# Reshaping a minibinder for a molybdopterin synthase sulfur carrier

The surface this binder covers is a patch of exposed hydrophobic side chains, set on strands and loops and edged with charged residues. It belongs to the sulfur carrier subunit of molybdopterin synthase from Psychrobacter.

Target sequence: MSITDATMDINILYFAGLADEAKCHEEKVTVRQSLSLTGLYEHLSQKHRFSRPQSQLRVAVNDYFVKWNEAIYDGDNVVFILPVAGG

Starting binder, a helical protein of 94 residues: DAAAAAAARARRAAETEFLLEISLSMLRRLREAAKRLLREGSREEALRELESVAKEAFRENLEKAREKGFHIEHFDELRKDFERRIRDIVRRNQ

Structure prediction before any mutation:
């Protein structure tokens, strides 16, 4: 018996340069429930052709900064933020 | 000297973490306000209230940044980003 393809809706919020590259500050996406945060960013990076690798940004889920291995669920708000500190 | 360079890096890292934290805090405040206002009120009222929420949040966070000795130029960048976000929220929900 095959496992059904369950999906989830994720609300994506972009800050600063990522918002410019995505041409939006937020969007809702439908993805497979098994998709990781890393996989989510890779998907969006391909879609929008982001110039920044995952290693240069921080991720938050439902208002808390998390590690990239944090699980995400239907309806979650995921925020991708580039640090803006000057040197 | 190496100690001074290390201290400067630590301060810049602390400034980065502060800016990230207030970015999330402000986003939460704006989304909570938008959720209520778009359910209840006119788009014009929502714009005014969202701008008021952002203005107050930036005033409070500027005060905190001054207490910590953090440079305010990154606040202008963040403020402008939120101003654009507020207008997008209102436009999208018309």
């Amino acid at each position: 018996m095959s496992i059904t393809d369950a999906t989830m809706d994720i609300n994506i919020l972009y800050f600063a340069g990522l918002a410019d590259e995505a041409k939006c500050h937020e969007e809702k996406v439908t993805v497979r429930q098994s998709l990781s945060l890393t996989g989510l960013y890779e998907h969006l990076s391909q879609k929008h052709r982001f110039s920044r690798p995952q290693s240069q940004l921080r991720v938050a889920v439902n208002d808390y900064f998390v590690k990239w291995n944090e699980a995400i669920y239907d309806g979650d708000n995921v925020v991708f933020i580039l640090p803006v500190a000057g040197g | 000297d190496a100690a001074a360079a290390a201290a400067a890096r630590a301060r810049r890292a602390a400034e980065t973490e502060f800016l990230l934290e207030i970015s999330l805090s402000m986003l939460r405040r704006l989304r909570e306000a938008a959720k209520r206002l778009l359910r209840e009120g006119s788009r014009e009222e929502a714009l005014r209230e969202l701008e008021s929420v952002a203005k107050e949040a930036f005033r409070e966070n500027l005060e905190k940044a001054r207490e910590k000795g953090f440079h305010i130029e990154h606040f202008d960048e963040l403020r402008k980003d939120f101003e654009r976000r507020i207008r997008d929220i209102v436009r999208r929900n018309q």

The binder's first helix lies across the target's strands, with L20, L24 and L27 against a patch that includes target L13, F15, F65 and I81. Its third helix runs past the target loops holding F15, H25 and V84.

Every structure and effect described here comes from computation, and none from experiment. Each design makes substitutions in the binder and is compared with the reference, meaning the best design so far.

## R12→Y, R28→W and D88→E

Do R12→Y, R28→W and D88→E make this a better binder? No, a far worse one by prediction. In the reference, R12 rests on target G87, R28 lies against target D63, and D88 grazes target H25. The variant has no dependable pose, so its contacts cannot be read. Trading two flexible cations for rings may suit these edges poorly.

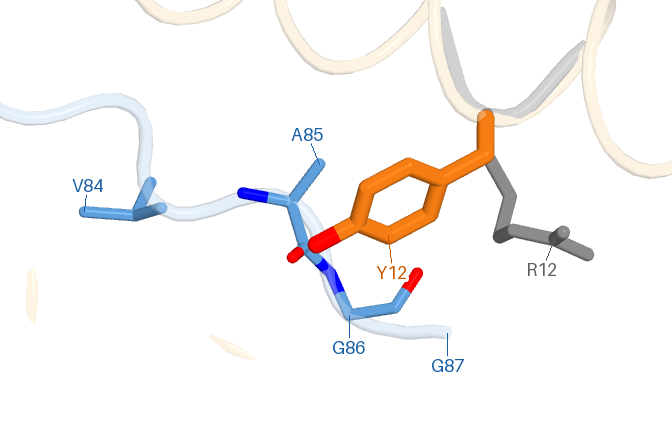
R12→Y laid onto the reference pose near target V84 to G87, with the old side chain gray, the new one orange and target residues blue. Dashes in these pictures mark polar contacts in a single prediction; the discussion ignores those that don't recur across predictions.

## D88→R

What would you expect D88→R to do to binding, if anything? It probably weakens it, the model says. The aspartate, on the third helix, only brushes target H25, and with arginine the binder cannot be placed reliably. One possible cause is crowding of positive charge, since binder R84, R85 and R92 are all about a turn away.

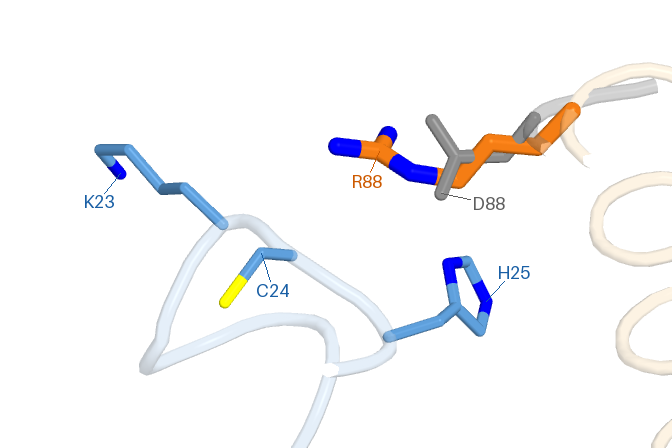
D88→R beside target K23, C24 and H25.

## E77→K, F82→P and D88→Q

What is the net effect of E77→K, F82→P and D88→Q? A large predicted loss in binding. E77 and D88 hardly reach the target, whereas F82 sits against target F15. No trustworthy complex emerges. Proline is the natural suspect, because it removes an aromatic contact and disrupts a helix's backbone hydrogen bonds, but it is not tested alone.

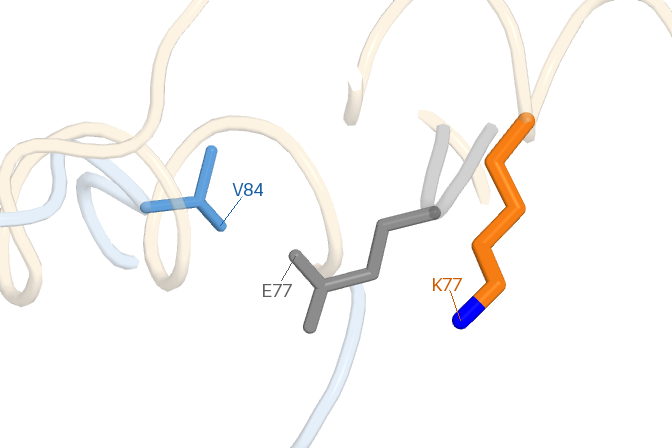
E77→K laid onto the reference pose near target V84.

## T16→W, R31→L and H74→V

If the reference acquires T16→W, R31→L and H74→V, which way does binding move? Sharply downward in the prediction. T16 touches target P83, and H74 meets target V84 and A85. R31 leans on target L13, pairs with target E26 and hydrogen-bonds to target N77. Leucine cannot make those polar links, though the variant's placement is too uncertain to show which substitution matters.

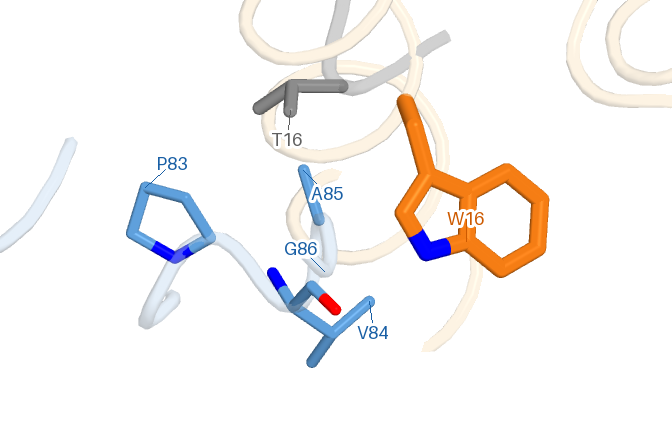
T16→W laid onto the reference pose near target P83 to G86.

## R28→K and R87→E

Is there any binding penalty from R28→K and R87→E? None; the model gives a bonus. Lysine lies against target D63 as arginine does, keeping a cation by that acid. Position 87, on the third helix, has no lasting target contact with either side chain. The contacts do not explain the gain. Both substitutions are carried into the new reference.

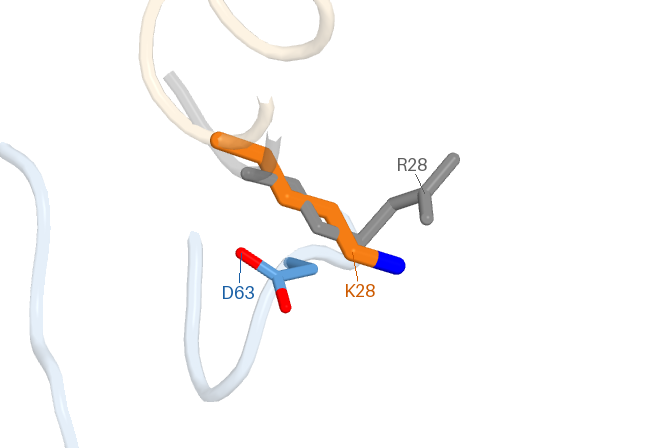
R28→K beside target D63.

## E73→R and D81→F

Do E73→R and D81→F improve the binder? No, it is predicted to be much worse. E73 makes no regular contact, while D81 sits lightly by target F15, A16 and H25. Phenylalanine puts a large ring where a small polar group was, which may crowd these loops, but there is no reliable pose to check.

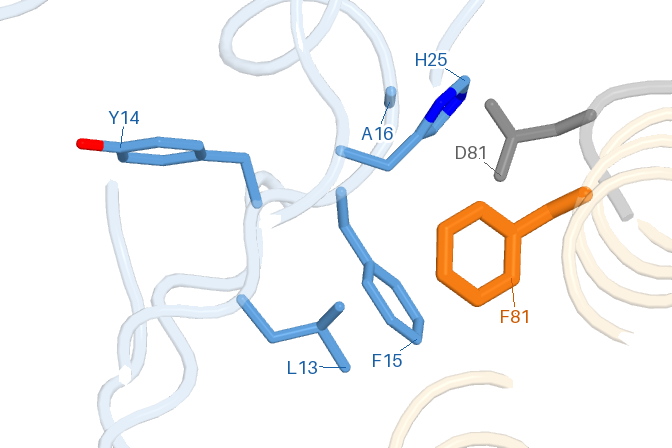
D81→F near target F15, A16 and H25.

## L78→I and D81→F

What should L78→I and D81→F do to binding? Most likely weaken it greatly, according to the model. L78 rests on target F15, a helical turn from D81, so both substitutions reshape the surface facing that ring. Isoleucine also branches closer to the backbone than leucine. Again, no convincing complex forms.

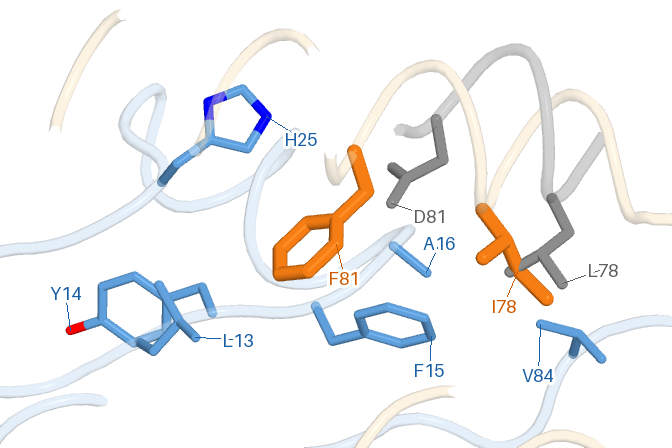
D81→F and L78→I near target F15, A16, H25 and V84.

## S23→Q, D81→F and D88→R

What is the net result of S23→Q, D81→F and D88→R? A heavy loss in computed binding. Q23 keeps serine's contact with target F15, F81 settles against target F15 and H25, and R88 exchanges a hydrogen bond to target H25 for a salt bridge with target E26.

However, binder L24 loses target V79, R31 loses target L13, and R85 loses its hydrogen bond to the backbone of target Y14. Even with further salt bridges appearing, the new contacts seem not to repay the disturbance.

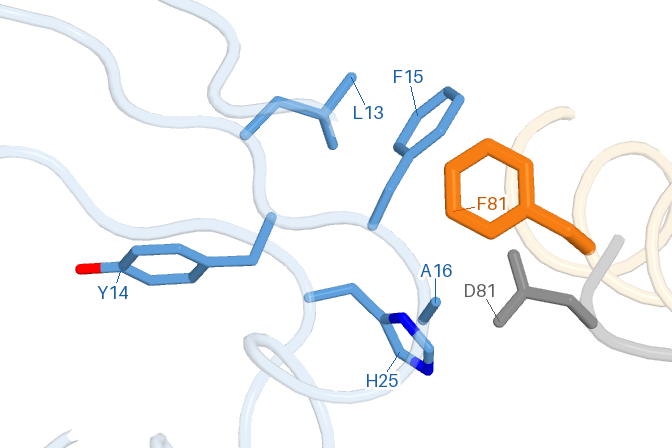
D81→F near target Y14, F15, A16 and H25.

## L24→V and F82→Y

Suppose the reference takes on L24→V and F82→Y: where does binding go? Far downward, the model suggests, leaving no credible pose. L24 nestles among target A60, D63, Y64, F65 and V79, a site valine may be too short to fill. Tyrosine adds a hydroxyl to the ring that meets target F15. Either could be costly.

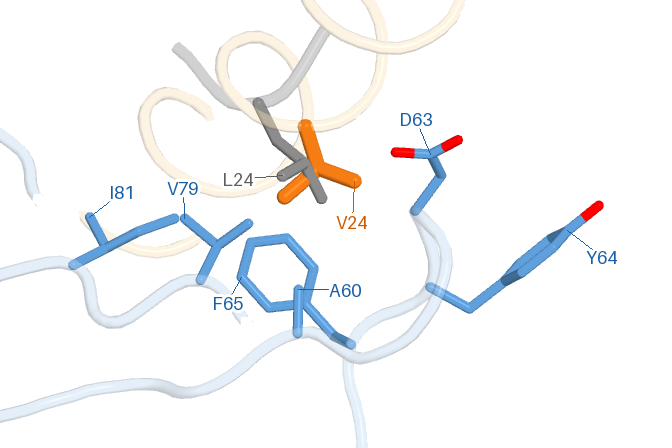
L24→V among target A60, D63, Y64, F65, V79 and I81.

## L20→S and R85→K

Do L20→S and R85→K carry a penalty? Yes, predicted binding falls. L20 spans target R58, F65 and I81, while the small serine reaches only F65. K85 keeps arginine's contacts with target F15 and the Y14 backbone, but trades target H25 for L13. Binder D88 also ends up near the like-charged target E26. Thinner hydrophobic cover is a plausible part of the loss.

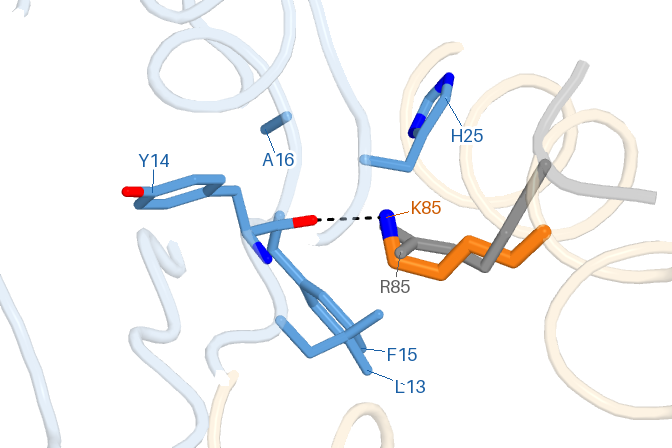
R85→K near target L13, Y14, F15 and H25.

## E83→A

Does E83→A make a better binder? No, it is predicted to be about the same. Neither side chain at this third-helix position keeps a contact with the target, and alanine sits comfortably in helices. Binder L24 slips off target V79 without evident cost. The reference keeps E83.

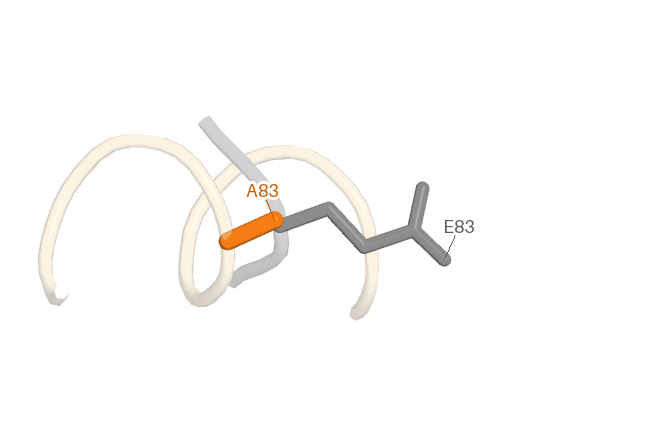
E83→A, with no target residue close enough to draw.

## A5→P, D81→F and D88→R

What do you expect from A5→P, D81→F and D88→R? The model expects much weaker binding and cannot settle on a pose. A5 is away from the interface, though proline could fray the first helix. The other two substitutions put bulky side chains near target H25 and remove D88's hydrogen bond to it.

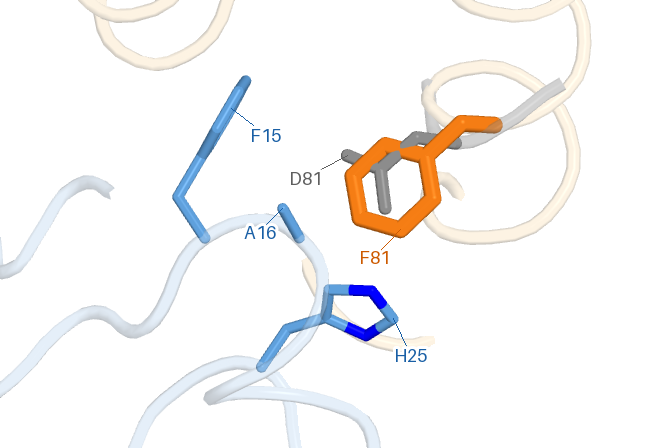
D81→F laid onto the reference pose near target F15, A16 and H25.

## K28→A and R92→A

What is the net effect of K28→A and R92→A? A loss in predicted binding. K28 lies against target D63, and R92 holds target E26 through a salt bridge and a backbone hydrogen bond. The alanines scarcely reach either acid, and binder L27 loses target V79. Long cations appear useful at one or both of these acidic edges.

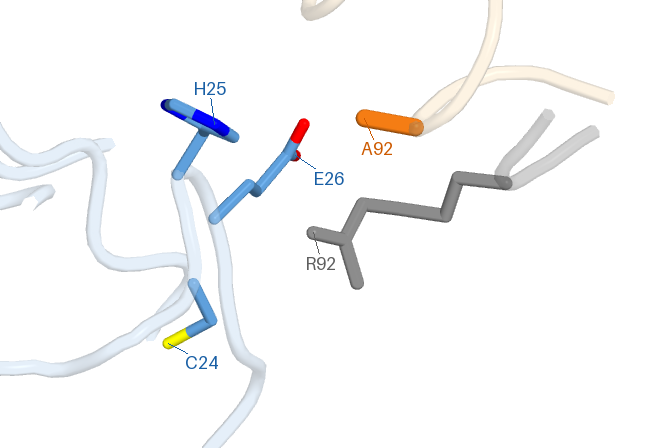
R92→A near target C24, H25 and E26.

## L24→I and D88→A

If the reference gains L24→I and D88→A, which way does binding move? Probably nowhere; the prediction stays about flat. Isoleucine fills much the same site as leucine, losing target Y64 and picking up I81. A88 gives up the hydrogen bond to target H25. Unless the effects cancel, position 24 accepts another hydrophobe of equal size and that bond is dispensable. Neither substitution is kept.

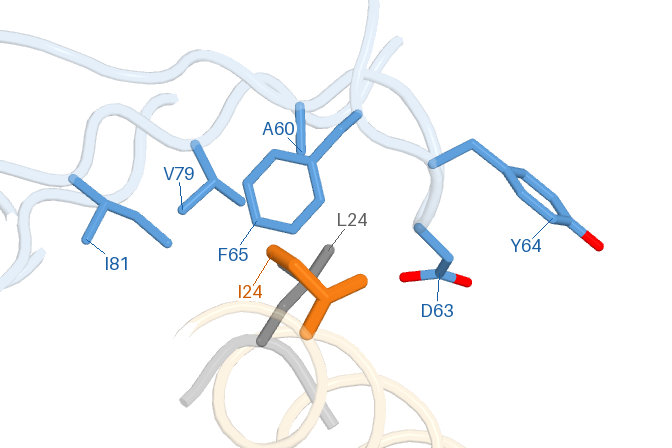
L24→I among target A60, D63, Y64, F65, V79 and I81.

## S23→Q, H71→D and D81→F

Any penalty from S23→Q, H71→D and D81→F? Yes, a large predicted one. Q23 adds target I81 to its contact with target F15, while loop position 71 stays clear of the interface. F81 presses on target F15, A16 and H25, and binder R85 loses its hold on F15.

The new ring may be displacing a useful neighbor. Every design containing D81→F so far fares badly, which casts suspicion on it without isolating it.

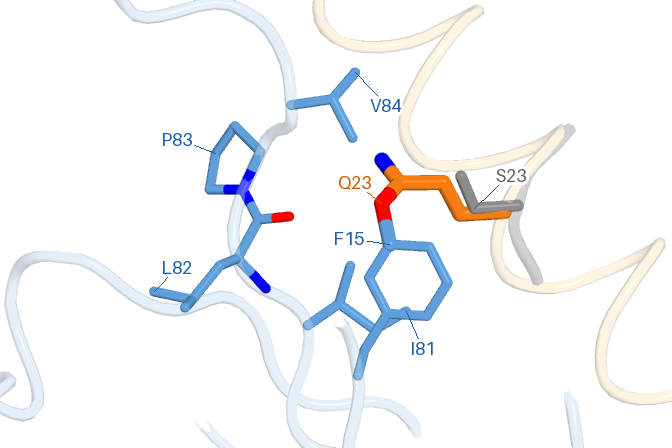
S23→Q near target F15 and I81 to V84.

## F82→L and R85→L

Do F82→L and R85→L give a better binder? No, a worse one in the model. L82 still meets target F15, and L85 still meets target F15 and H25, but leucine cannot reproduce arginine's hydrogen bond to the target Y14 backbone. Nearby packing also rearranges. The target's F15 loop may prefer aromatic or polar partners to plain aliphatic ones.

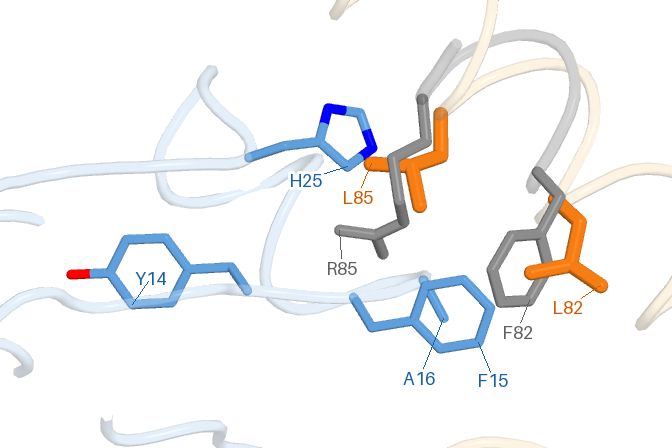
R85→L and F82→L near target Y14, F15, A16 and H25.

## T16→V, S23→Q and R85→H

What would you expect T16→V, S23→Q and R85→H to do? They probably strengthen binding, by the model's estimate. Position 16 has no persistent contact in either this design or the reference. Q23 shifts from target F15 to I81. H85 stays against target F15 and H25, and hydrogen-bonds to H25 in place of the Y14 backbone.

Binder R84 also gains a salt bridge with target D20. Histidine's compact, polar ring may suit this spot, though the credit cannot be divided. All three substitutions enter the new reference.

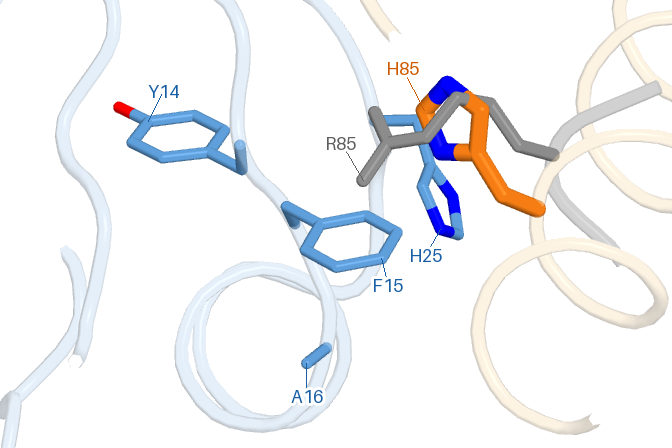
R85→H near target Y14, F15, A16 and H25.

## L20→Q and R84→Q

What is the net effect of L20→Q and R84→Q? Essentially none on predicted binding. Q20 retains target R58 and I81 but lets go of F65 and P83. Q84 loses the salt bridge to target D20, and binder E17 loses its bridge to target R58. A new hydrogen bond from Q23 to the target L82 backbone may compensate in part, but the contacts do not fully explain the tie. The reference is unchanged.

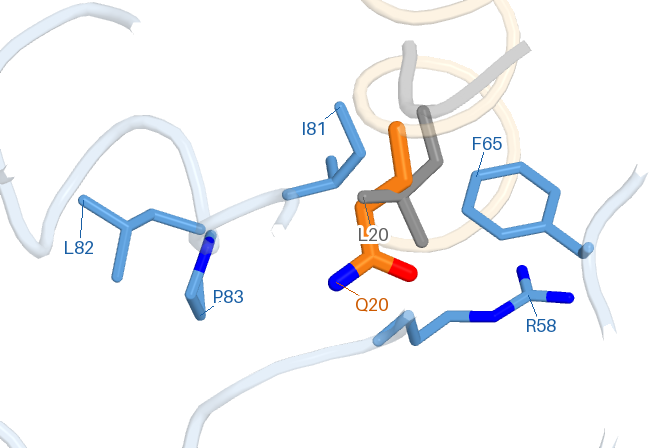
L20→Q near target R58, F65, I81 and P83.

## D88→R

If the present reference acquires D88→R, which way does binding move? Upward, the model predicts. Aspartate touches only target H25. Arginine stretches across target A19, D20, C24 and H25 and forms a salt bridge with D20. Binder Q23 and H74 also gain hydrogen bonds to the target backbone, at L82 and V84 respectively.

The same substitution is predicted to hurt the starting binder. Histidine replacing arginine at position 85 may relieve crowding or repulsion, although other positions differ too. D88→R is kept.

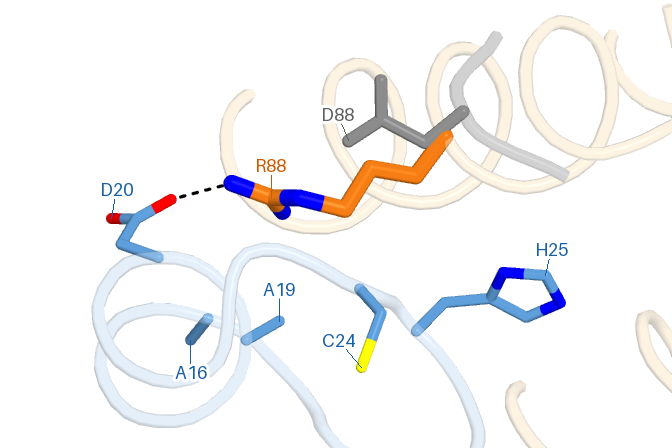
D88→R near target A19, D20, C24 and H25.

## What this target wants from a binder

The best design overall carries T16→V, S23→Q, R28→K, R85→H, R87→E and D88→R. It is predicted to bind far better than the start, with a confidently modelled interface.

Final sequence: DAAAAAAARARRAAEVEFLLEIQLSMLKRLREAAKRLLREGSREEALRELESVAKEAFRENLEKAREKGFHIEHFDELRKDFERHIERIVRRNQ

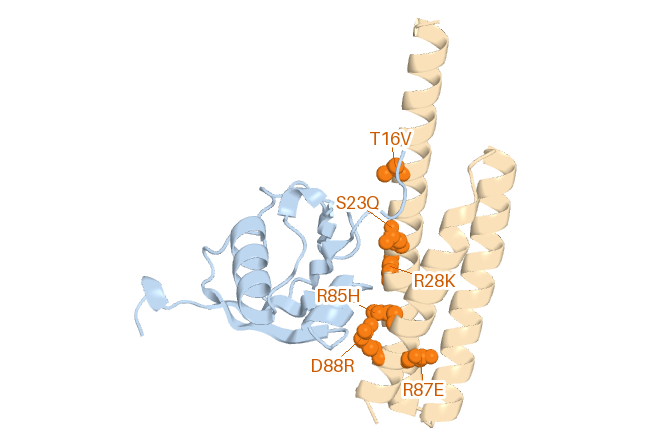
The whole final complex, with the target pale blue, the binder pale orange and the side chains that differ from the start as orange spheres.

The predictions favor a hydrophobic center. Binder L24 and L27 cover the patch that includes target L13, F15, A60, F65 and I81, while F82 meets target F15. Leucine or isoleucine appears to serve at position 24. Position 20 seems to need length more than strict hydrophobicity, since the design with glutamine holds level and the one with serine falls.

Around that center, they favor polar side chains matched to their neighbors: Q23 and H74 by the target's backbone, a small D81 by target F15 and A16, and H85 against target F15 and H25. Long cations suit the acidic edges, with K28 by target D63 and R84 and R88 by target D20. The benefit of R88 depends on the surrounding sequence and appears only in a design that also has H85.

The predictions discourage phenylalanine at 81, proline within the helices, leucines at both 82 and 85, and trimming both 28 and 92 to alanine. All of these warnings come from combined substitutions, so the blame on any single residue remains an inference.